The target was a type II toxin-antitoxin system VapC family toxin from Micrococcaceae.

Target sequence: MIIYVDTSAALKLVVEETESTAVAEYLSTAAHEANHLVASMLLHTELHCAGKRRDLPAQLINTVLAGINLVDLARSDLLYAPAMPGKLHSADAIHLATAIRLQTDVLVAYDVELVTAATDARLKALSPGGPR

Starting minibinder sequence: MPPYFQVILLLVKLRKLKREYGRGVTLRQIRRVIDEQVERASDEEERRVLEEFRREFERLARDASDDDAYDILKEIERLILAFLDRVYREAERQ

Predicted starting complex, target first:
Amino acid sequence: MIIYVDTSAALKLVVEETESTAVAEYLSTAAHEANHLVASMLLHTELHCAGKRRDLPAQLINTVLAGINLVDLARSDLLYAPAMPGKLHSADAIHLATAIRLQTDVLVAYDVELVTAATDARLKALSPGGPR
Amino acid sequence: MPPYFQVILLLVKLRKLKREYGRGVTLRQIRRVIDEQVERASDEEERRVLEEFRREFERLARDASDDDAYDILKEIERLILAFLDRVYREAERQ
């Protein structure tokens, strides 16, 4: 499977929250079962900026990103993002457009609006350890 | 190259413990965090690495008291970061 990692999921790997153990287990297990963890370079920017705001070492952020295959954003991601279902903020819309372009089987995310939009776009979404 | 998200999460939990308790942290608190992370580890490679950090903690704690716990916590954090730095450098070469 191809699994797209949204910034909300990646952040739980560097900031302990209720869902952190579940998402770390899900993503580690998936990678060891020959599944592909993917995201775009937007994740790189968002995770480093979030880490800086929280005074996290950049080395910690880099080790999380090293476990995820980061692809370049395409111009088409930005062009298609406004057409995504729902009323997503720009970053979430770009994430969804990129996940669709990469032919992702599962989006791992925690933002309800993004999860709903992915489902409306017929992309399976999971929130490990989150509400049912 | 397999990710080390469960090892990263141990570091995150230890940093949270250090932030919450500072020099008031105890050896029991540190041990509990490490032991729980080892027991929850689903991946054999990550479990093996986590067990190495548990062994190093127990070596440092053997003749220590809670007065030493903060410095031991910092040393374990340093060892985890050094491990992750090595993993990151290997991924860059590939």
């Amino acid at each position: 499977m191809i699994i797209y990692v949204d910034t909300s999921a990646a952040l739980k790997l560097v900031v302990e929250e209720t869902e952190s153990t579940a998402v770390a287990e899900y993503l580690s297990t998936a990678a060891h079962e020959a599944n592909h963890l993917v995201a775009s370079m937007l994740l790189h920017t968002e995770l480093h900026c979030a880490g800086k705001r929280r005074d996290l070492p950049a080395q910690l952020i880099n080790t999380v990103l090293a476990g995820i295959n980061l692809v370049d954003l395409a111009r088409s991601d930005l062009l298609y993002a406004p057409a995504m279902p729902g009323k997503l903020h720009s970053a979430d819309a770009i994430h969804l457009a990129t996940a669709i372009r990469l032919q992702t089987d599962v989006l791992v995310a925690y933002d309800v609006e993004l999860v709903t939009a992915a489902t409306d776009a017929r992309l399976k979404a999971l929130s490990p350890g989150g509400p049912r | 190259m397999p990710p080390y998200f469960q090892v990263i999460l141990l570091l995150v939990k230890l940093r949270k413990l250090k932030r919450e308790y500072g020099r008031g942290v105890t050896l029991r608190q540190i041990r509990r965090v490490i032991d729980e992370q080892v027991e929850r580890a689903s991946d054999e490679e990550e479990r093996r690495v986590l067990e190495e950090f548990r062994r190093e903690f127990e070596r440092l704690a053997r003749d220590a008291s809670d007065d030493d716990a903060y410095d031991i916590l910092k040393e374990i954090e340093r060892l985890i970061l050094a491990f992750l730095d090595r993993v990151y450098r290997e991924a860059e070469r590939q």

All structures and effects on binding were computed, and none has been tested by experiment.

The first mutant was P2→Q + S42→Y + Y88→H. In the binder's loops, P2 had rested on target H32, while S42 had touched target E25 and hydrogen-bonded to T29. Y88, in helix 4, had lain against target N62 and A66. Predicted binding regressed from the starting design, which remained the baseline. Q2 found no stable partner, H88 kept only N62, and Y42 leaned on target S28, T29 and H32 without the hydrogen bond. Binder F5 also lost target V64 and G67, so several small losses may have added up.

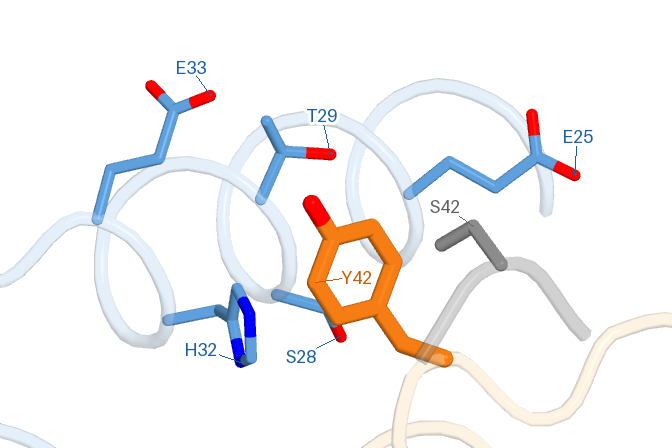
S42→Y is shown with the old side chain in gray, the new one in orange, and target E25, S28, T29 and H32 in blue. Throughout, dashed lines are the polar contacts of just the one model drawn; the text follows the consensus of the predictions, so the two can differ.

In I8→G + K16→Y + S42→R, two edits fell in helix 1, where I8 had packed against target T63 and V64 and K16 had formed a salt bridge with target E16. The third replaced the serine bonded to target T29. Through these edits, predicted affinity fell steeply. The binder could not be placed reliably, leaving no contacts to interpret. Glycine removes a hydrophobic side chain and tends to destabilize helices, which made it a plausible contributor.

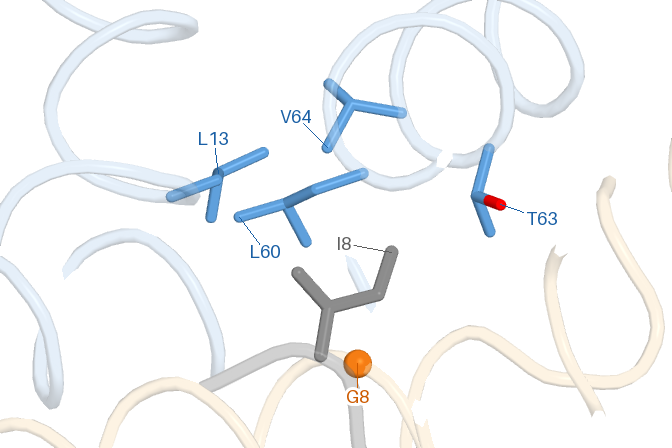
I8→G is shown beside target L13, L60, T63 and V64.

F5→L + R15→M + R40→A altered helices 1 and 2. F5 had occupied a hydrophobic pocket formed by target L13, A24, L27, L37, V64 and G67, while R15 had touched target P57 and R40 target T21. In terms of predicted binding, the mutant was far inferior to the baseline. L5 gained target S28 but no longer reached L37, V64 or G67, suggesting that leucine was too small for the pocket. M15 met target P57 and L60, and A40 only grazed T21.

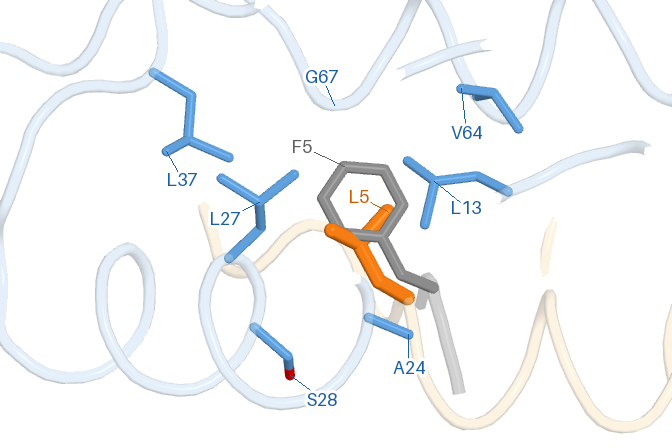
F5→L is shown among target L13, A24, L27, L37, V64 and G67.

F5→H + Q6→E + L9→I stayed within helix 1. Beside the pocket residue F5, Q6 had brushed target A24, E25 and S28, and L9 had rested on target S20 and T21. The prediction classed this mutant as strongly affinity-reducing. No dependable bound arrangement emerged. A polar histidine probably suited the pocket poorly, and E6 may have repelled target E25.

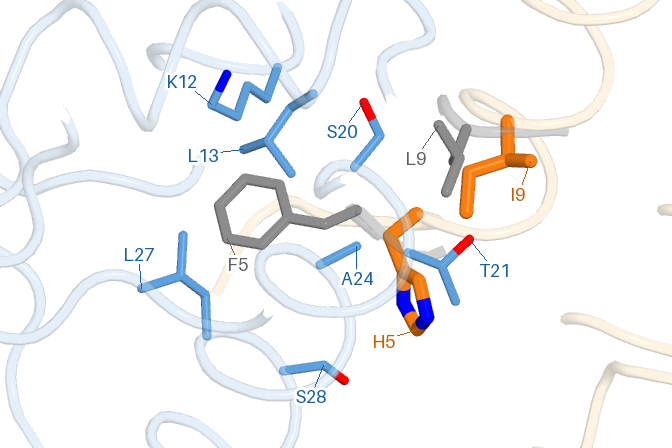
F5→H and L9→I are shown near target L13, S20, T21, A24 and L27.

Q6→L + V12→S + D43→S replaced the lightly engaged Q6, the helix 1 valine that had contacted target V14, V15 and E16, and a loop aspartate hydrogen-bonded to target H32. Predicted affinity was retained at about the baseline level, and the edits were not kept. L6 packed against target A24 and E25, and S12 hydrogen-bonded to the backbone of target L13 and V14. S43 touched H32 without bonding to it, so gains and losses may have cancelled.

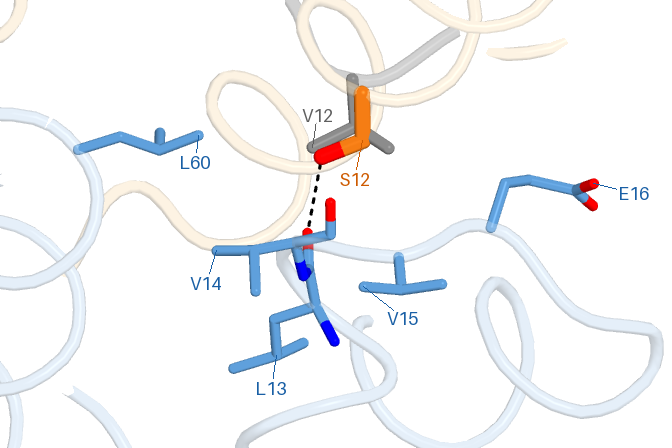
V12→S is shown beside target L13, V14, V15 and E16.

F5→T + S42→R + L81→Y changed the pocket residue, the serine bonded to target T29, and a helix 4 leucine whose backbone had hydrogen-bonded to target Q59. The computed result was a large regression from the baseline. There was no trustworthy model of the complex, though small, polar threonine seemed unlikely to fill the space left by a phenyl ring.

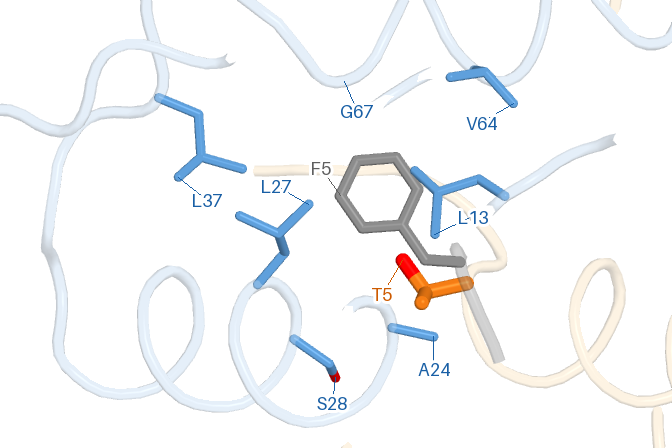
F5→T is shown among target L13, A24, L27, L37, V64 and G67.

L9→E + E46→A replaced the leucine lying on target S20 and T21 and a helix 3 glutamate hydrogen-bonded to target S28. With this pair, modeled affinity fell. The binder shifted, its P2 and P3 left the target, and A46 had no lasting contact. E9 took over the bond to S28 and touched target A24 and E25, where the meeting of two negative charges probably carried a cost.

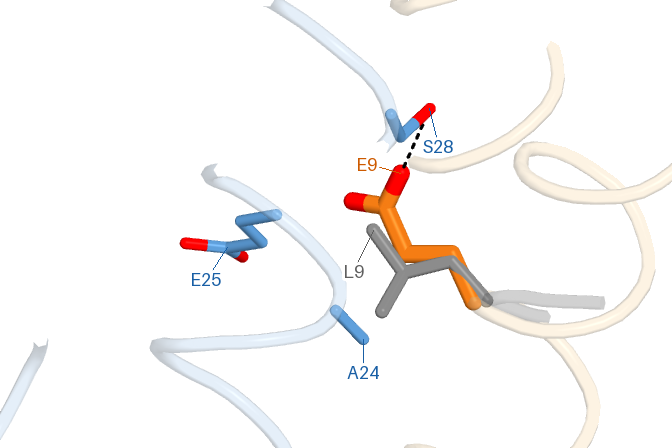
L9→E is shown near target A24, E25 and S28, with the old binder laid onto the new pose.

P3→S + I8→Y exchanged a loop proline that had touched target A31 and the isoleucine on target T63 and V64. For binding, the mutant was predicted to be much poorer than the baseline. Its position on the target was unresolved. Together with the glycine mutant, this suggested that position 8 needed a medium-sized hydrophobic side chain, although neither edit was made alone.

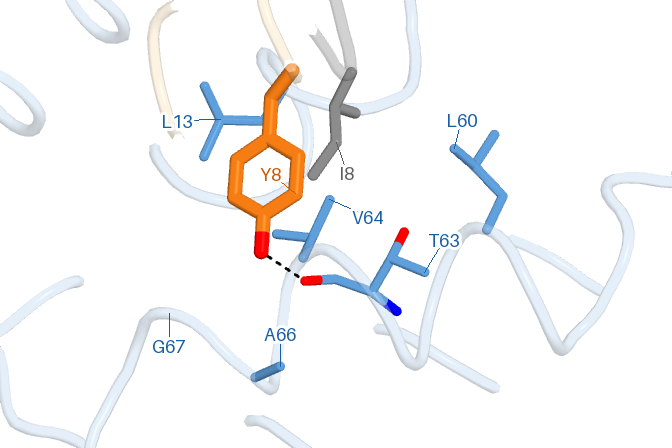
I8→Y is shown beside target L13, L60, T63 and V64.

K13→R + R40→Y + L84→V spanned helices 1, 2 and 4, where the old residues had contacted target E16, T21 and T63, respectively. This mutant was computed to be roughly affinity-neutral, and the baseline stood. R13 made a salt bridge with E16 and a hydrogen bond to T21, Y40 skimmed T21, and V84 kept T63. The new polar bonds may have gained little over bonds to water, or been offset by the other edits.

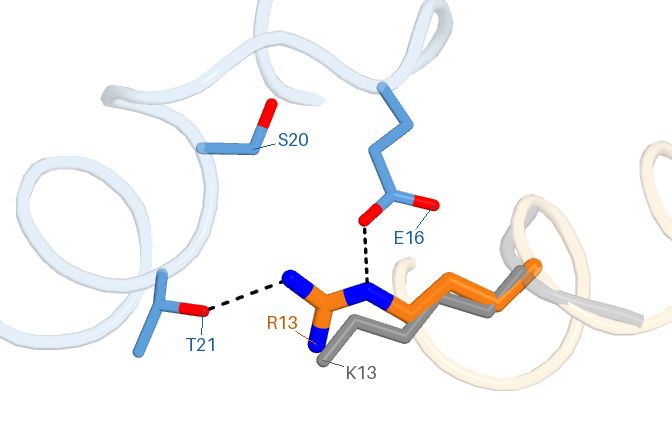
K13→R is shown with target E16, S20 and T21.

Q6→L + Y88→L replaced the glutamine that had brushed target A24, E25 and S28 and the tyrosine on target N62 and A66. Predicted affinity improved, and this mutant became the baseline. L6 settled on A24 and L88 on N62, while binder F5 gained target S28 and binder I8 gained target L60. Closer hydrophobic packing along helix 1 was a likely reason. Q6→L had also appeared in a neutral mutant, however, and neither edit could take sole credit.

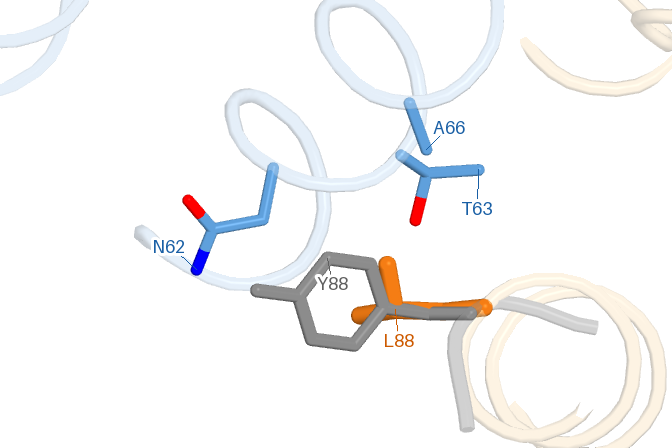
Y88→L is shown beside target N62, T63 and A66.

V12→A + D85→L shortened the valine on target V14, V15 and E16 and replaced a helix 4 aspartate that had scarcely reached target Q59. The prediction showed essentially no change from the baseline, which was kept. A12 held only V14, whereas L85 packed against Q59. Added contact from helix 4 may have balanced the loss at position 12.

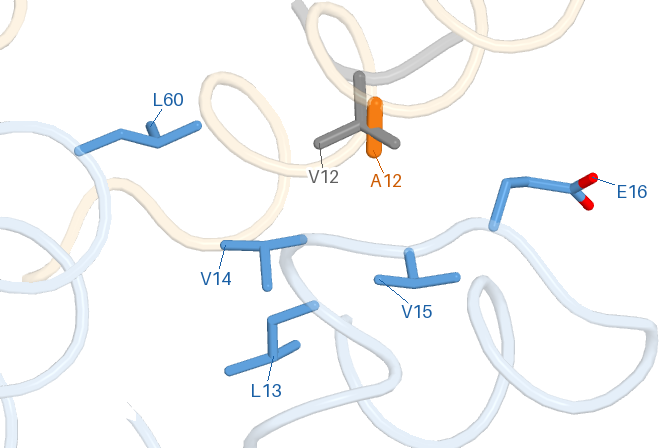
V12→A is shown beside target L13, V14, V15 and E16.

F5→L + D43→N changed the phenylalanine spanning the pocket and the loop aspartate resting on target H32. Through these edits, expected affinity dropped sharply. N43 hydrogen-bonded to target S28 and H32, but L5 again fell short of target L37, V64 and G67. The same loss alongside different companion edits strengthened the inference that the pocket needed the full ring.

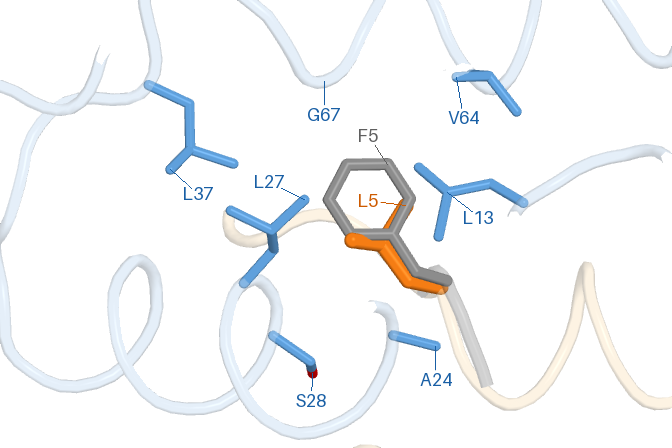
F5→L is shown with target L13, L27, S28, L37, V64 and G67.

In P2→Y + P3→Q + K13→H, both prolines had touched target H32, and P3 also A31. K13 had lain against target E16 and hydrogen-bonded to T21. In modeled binding, the mutant was inferior to the baseline. Y2 kept H32, Q3 bonded to the backbone of target G67, and H13 bonded to E16. The bond to T21 disappeared, as did one between binder S42 and target T29. These losses, or a looser loop without its prolines, may have outweighed the gains.

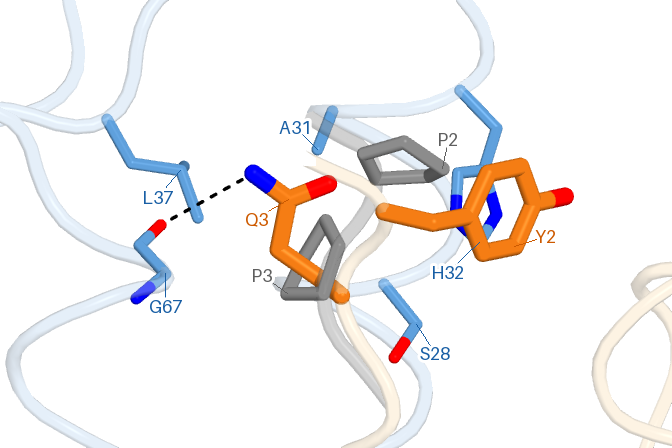
P2→Y and P3→Q are shown near target A31, H32, L37 and G67.

L6→D + A41→N + L81→S replaced the leucine on target A24, a loop alanine that had grazed target E25, and a leucine by then only just touching target Q59. The prediction classed the mutant as affinity-reducing. D6 made only glancing contacts, and N41 and S81 made no stable ones. Aspartate probably sacrificed hydrophobic packing while bringing negative charge toward E25.

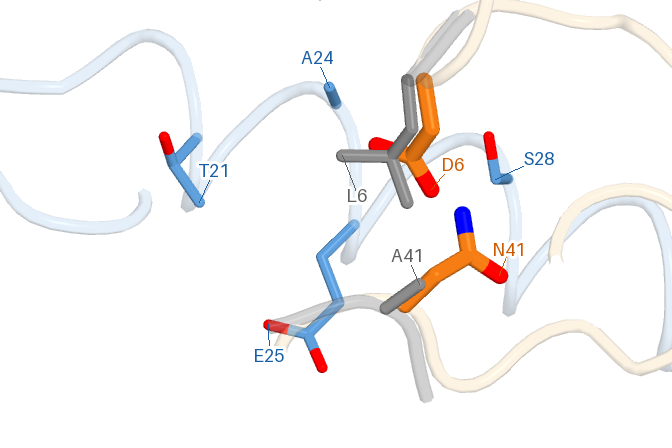
L6→D and A41→N are shown near target T21, A24, E25 and S28.

In L11→Y + V12→S + Y70→K, helix 1 residue L11 had hardly reached target L60, V12 had contacted target V14, V15 and E16, and helix 4 residue Y70 had lacked a steady target partner. Predicted affinity improved greatly, and all three edits entered the baseline. Y11 lay across target P57 and L60, and S12 hydrogen-bonded to the backbone of target L13 and V14. Binder R15 moved from P57 to target L56 and bonded to the backbone of R54, while binder I8 gained target L13.

Since V12→S had earlier appeared in a neutral mutant and K70 made no steady contact, the broad tyrosine ring on a nonpolar patch was an attractive explanation. It was never tested alone, and the edits may have cooperated.

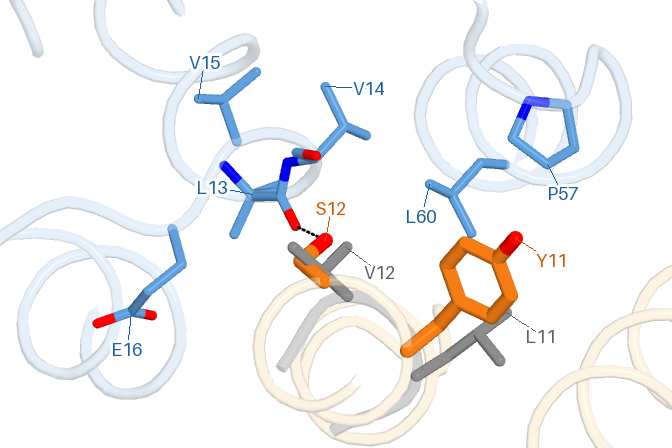
L11→Y and V12→S are shown with target L13, V14, V15, E16, P57 and L60.

K13→E + R15→L + L88→R replaced the lysine on target E16 and T21, the arginine on target R54 and L56, and the leucine on target Q59 and N62. Computed binding showed a severe regression from the baseline. E13 sat close to the like-charged E16, L15 touched target P57 without the bond to R54, and R88 moved to target A66. Binder S12 also lost its bond to target L13. Repulsion and lost hydrogen bonds probably both contributed.

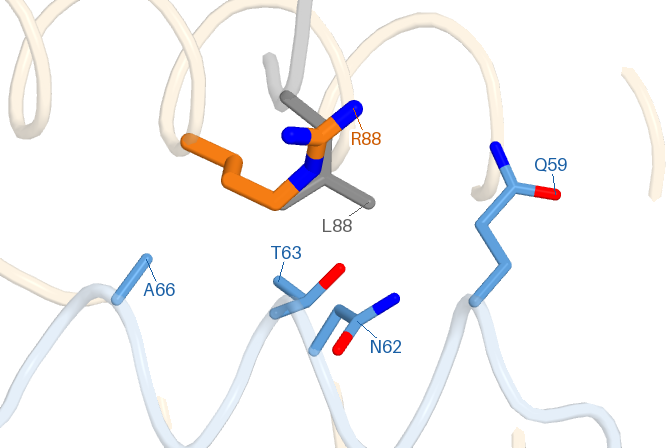
L88→R is shown beside target Q59, N62, T63 and A66.

F5→Q + L9→E + S12→E changed the pocket residue, the leucine on target S20, and the serine bonded to the backbone of target L13 and V14. With these edits, predicted affinity fell far below the baseline. Q5 bonded to the backbone of L13 but left the rest of the pocket, E9 merely brushed target A24, and E12 touched target V15 without serine's bonds. Binder L6 and I8 lost contacts too, suggesting that this face of helix 1 had become too polar.

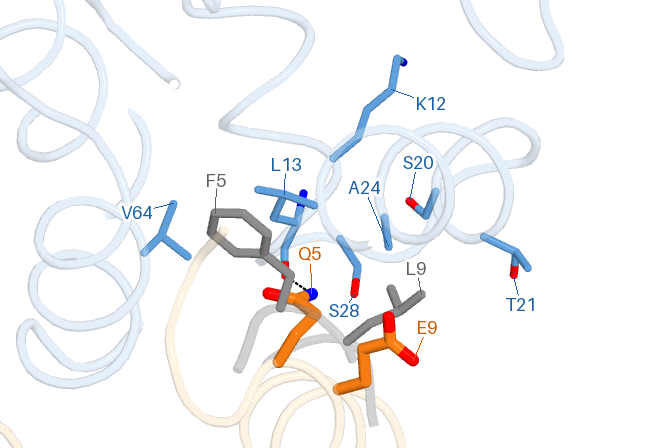
F5→Q and L9→E are shown near target L13, S20, T21, A24 and V64.

The best design overall carried Q6→L + L11→Y + V12→S + Y70→K + Y88→L and was predicted to bind far better than the start, with a confidently modeled interface.

Final sequence: MPPYFLVILLYSKLRKLKREYGRGVTLRQIRRVIDEQVERASDEEERRVLEEFRREFERLARDASDDDAKDILKEIERLILAFLDRVLREAERQ

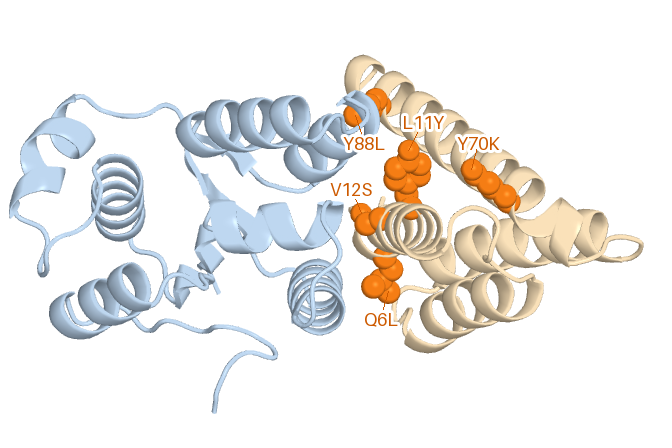
The whole final complex is shown with the target in pale blue, the binder in pale orange, and side chains that differ from the start as orange spheres.

The predictions favored an interface carried by binder helix 1, although each preference was inferred from edits made in groups. At its center were phenylalanine at position 5, in the pocket of target L13, L27, L37, V64 and G67, and a medium-sized hydrophobic residue at 8, against target L13, L60, T63 and V64. Leucines at 6 and 9 covered target A24 and S20, and an aromatic ring at 11 covered target P57 and L60.

Around that center, the favored design had a small hydrogen-bonding residue at 12 for the target backbone, positive side chains at 13 and 16 near target E16, and arginine at 15 reaching the backbone of target R54. Binder helix 4 added L81, L84, D85 and L88 along the target surface from P57 to T63, while binder P3, R40 and D43 met the stretch from T21 to H32. The predictions disfavored mutants that put smaller or polar residues at 5, put glycine or tyrosine at 8, removed the N-terminal prolines, or placed acidic residues at 6, 9, 12 or 13, on the face presented to target E16 and E25.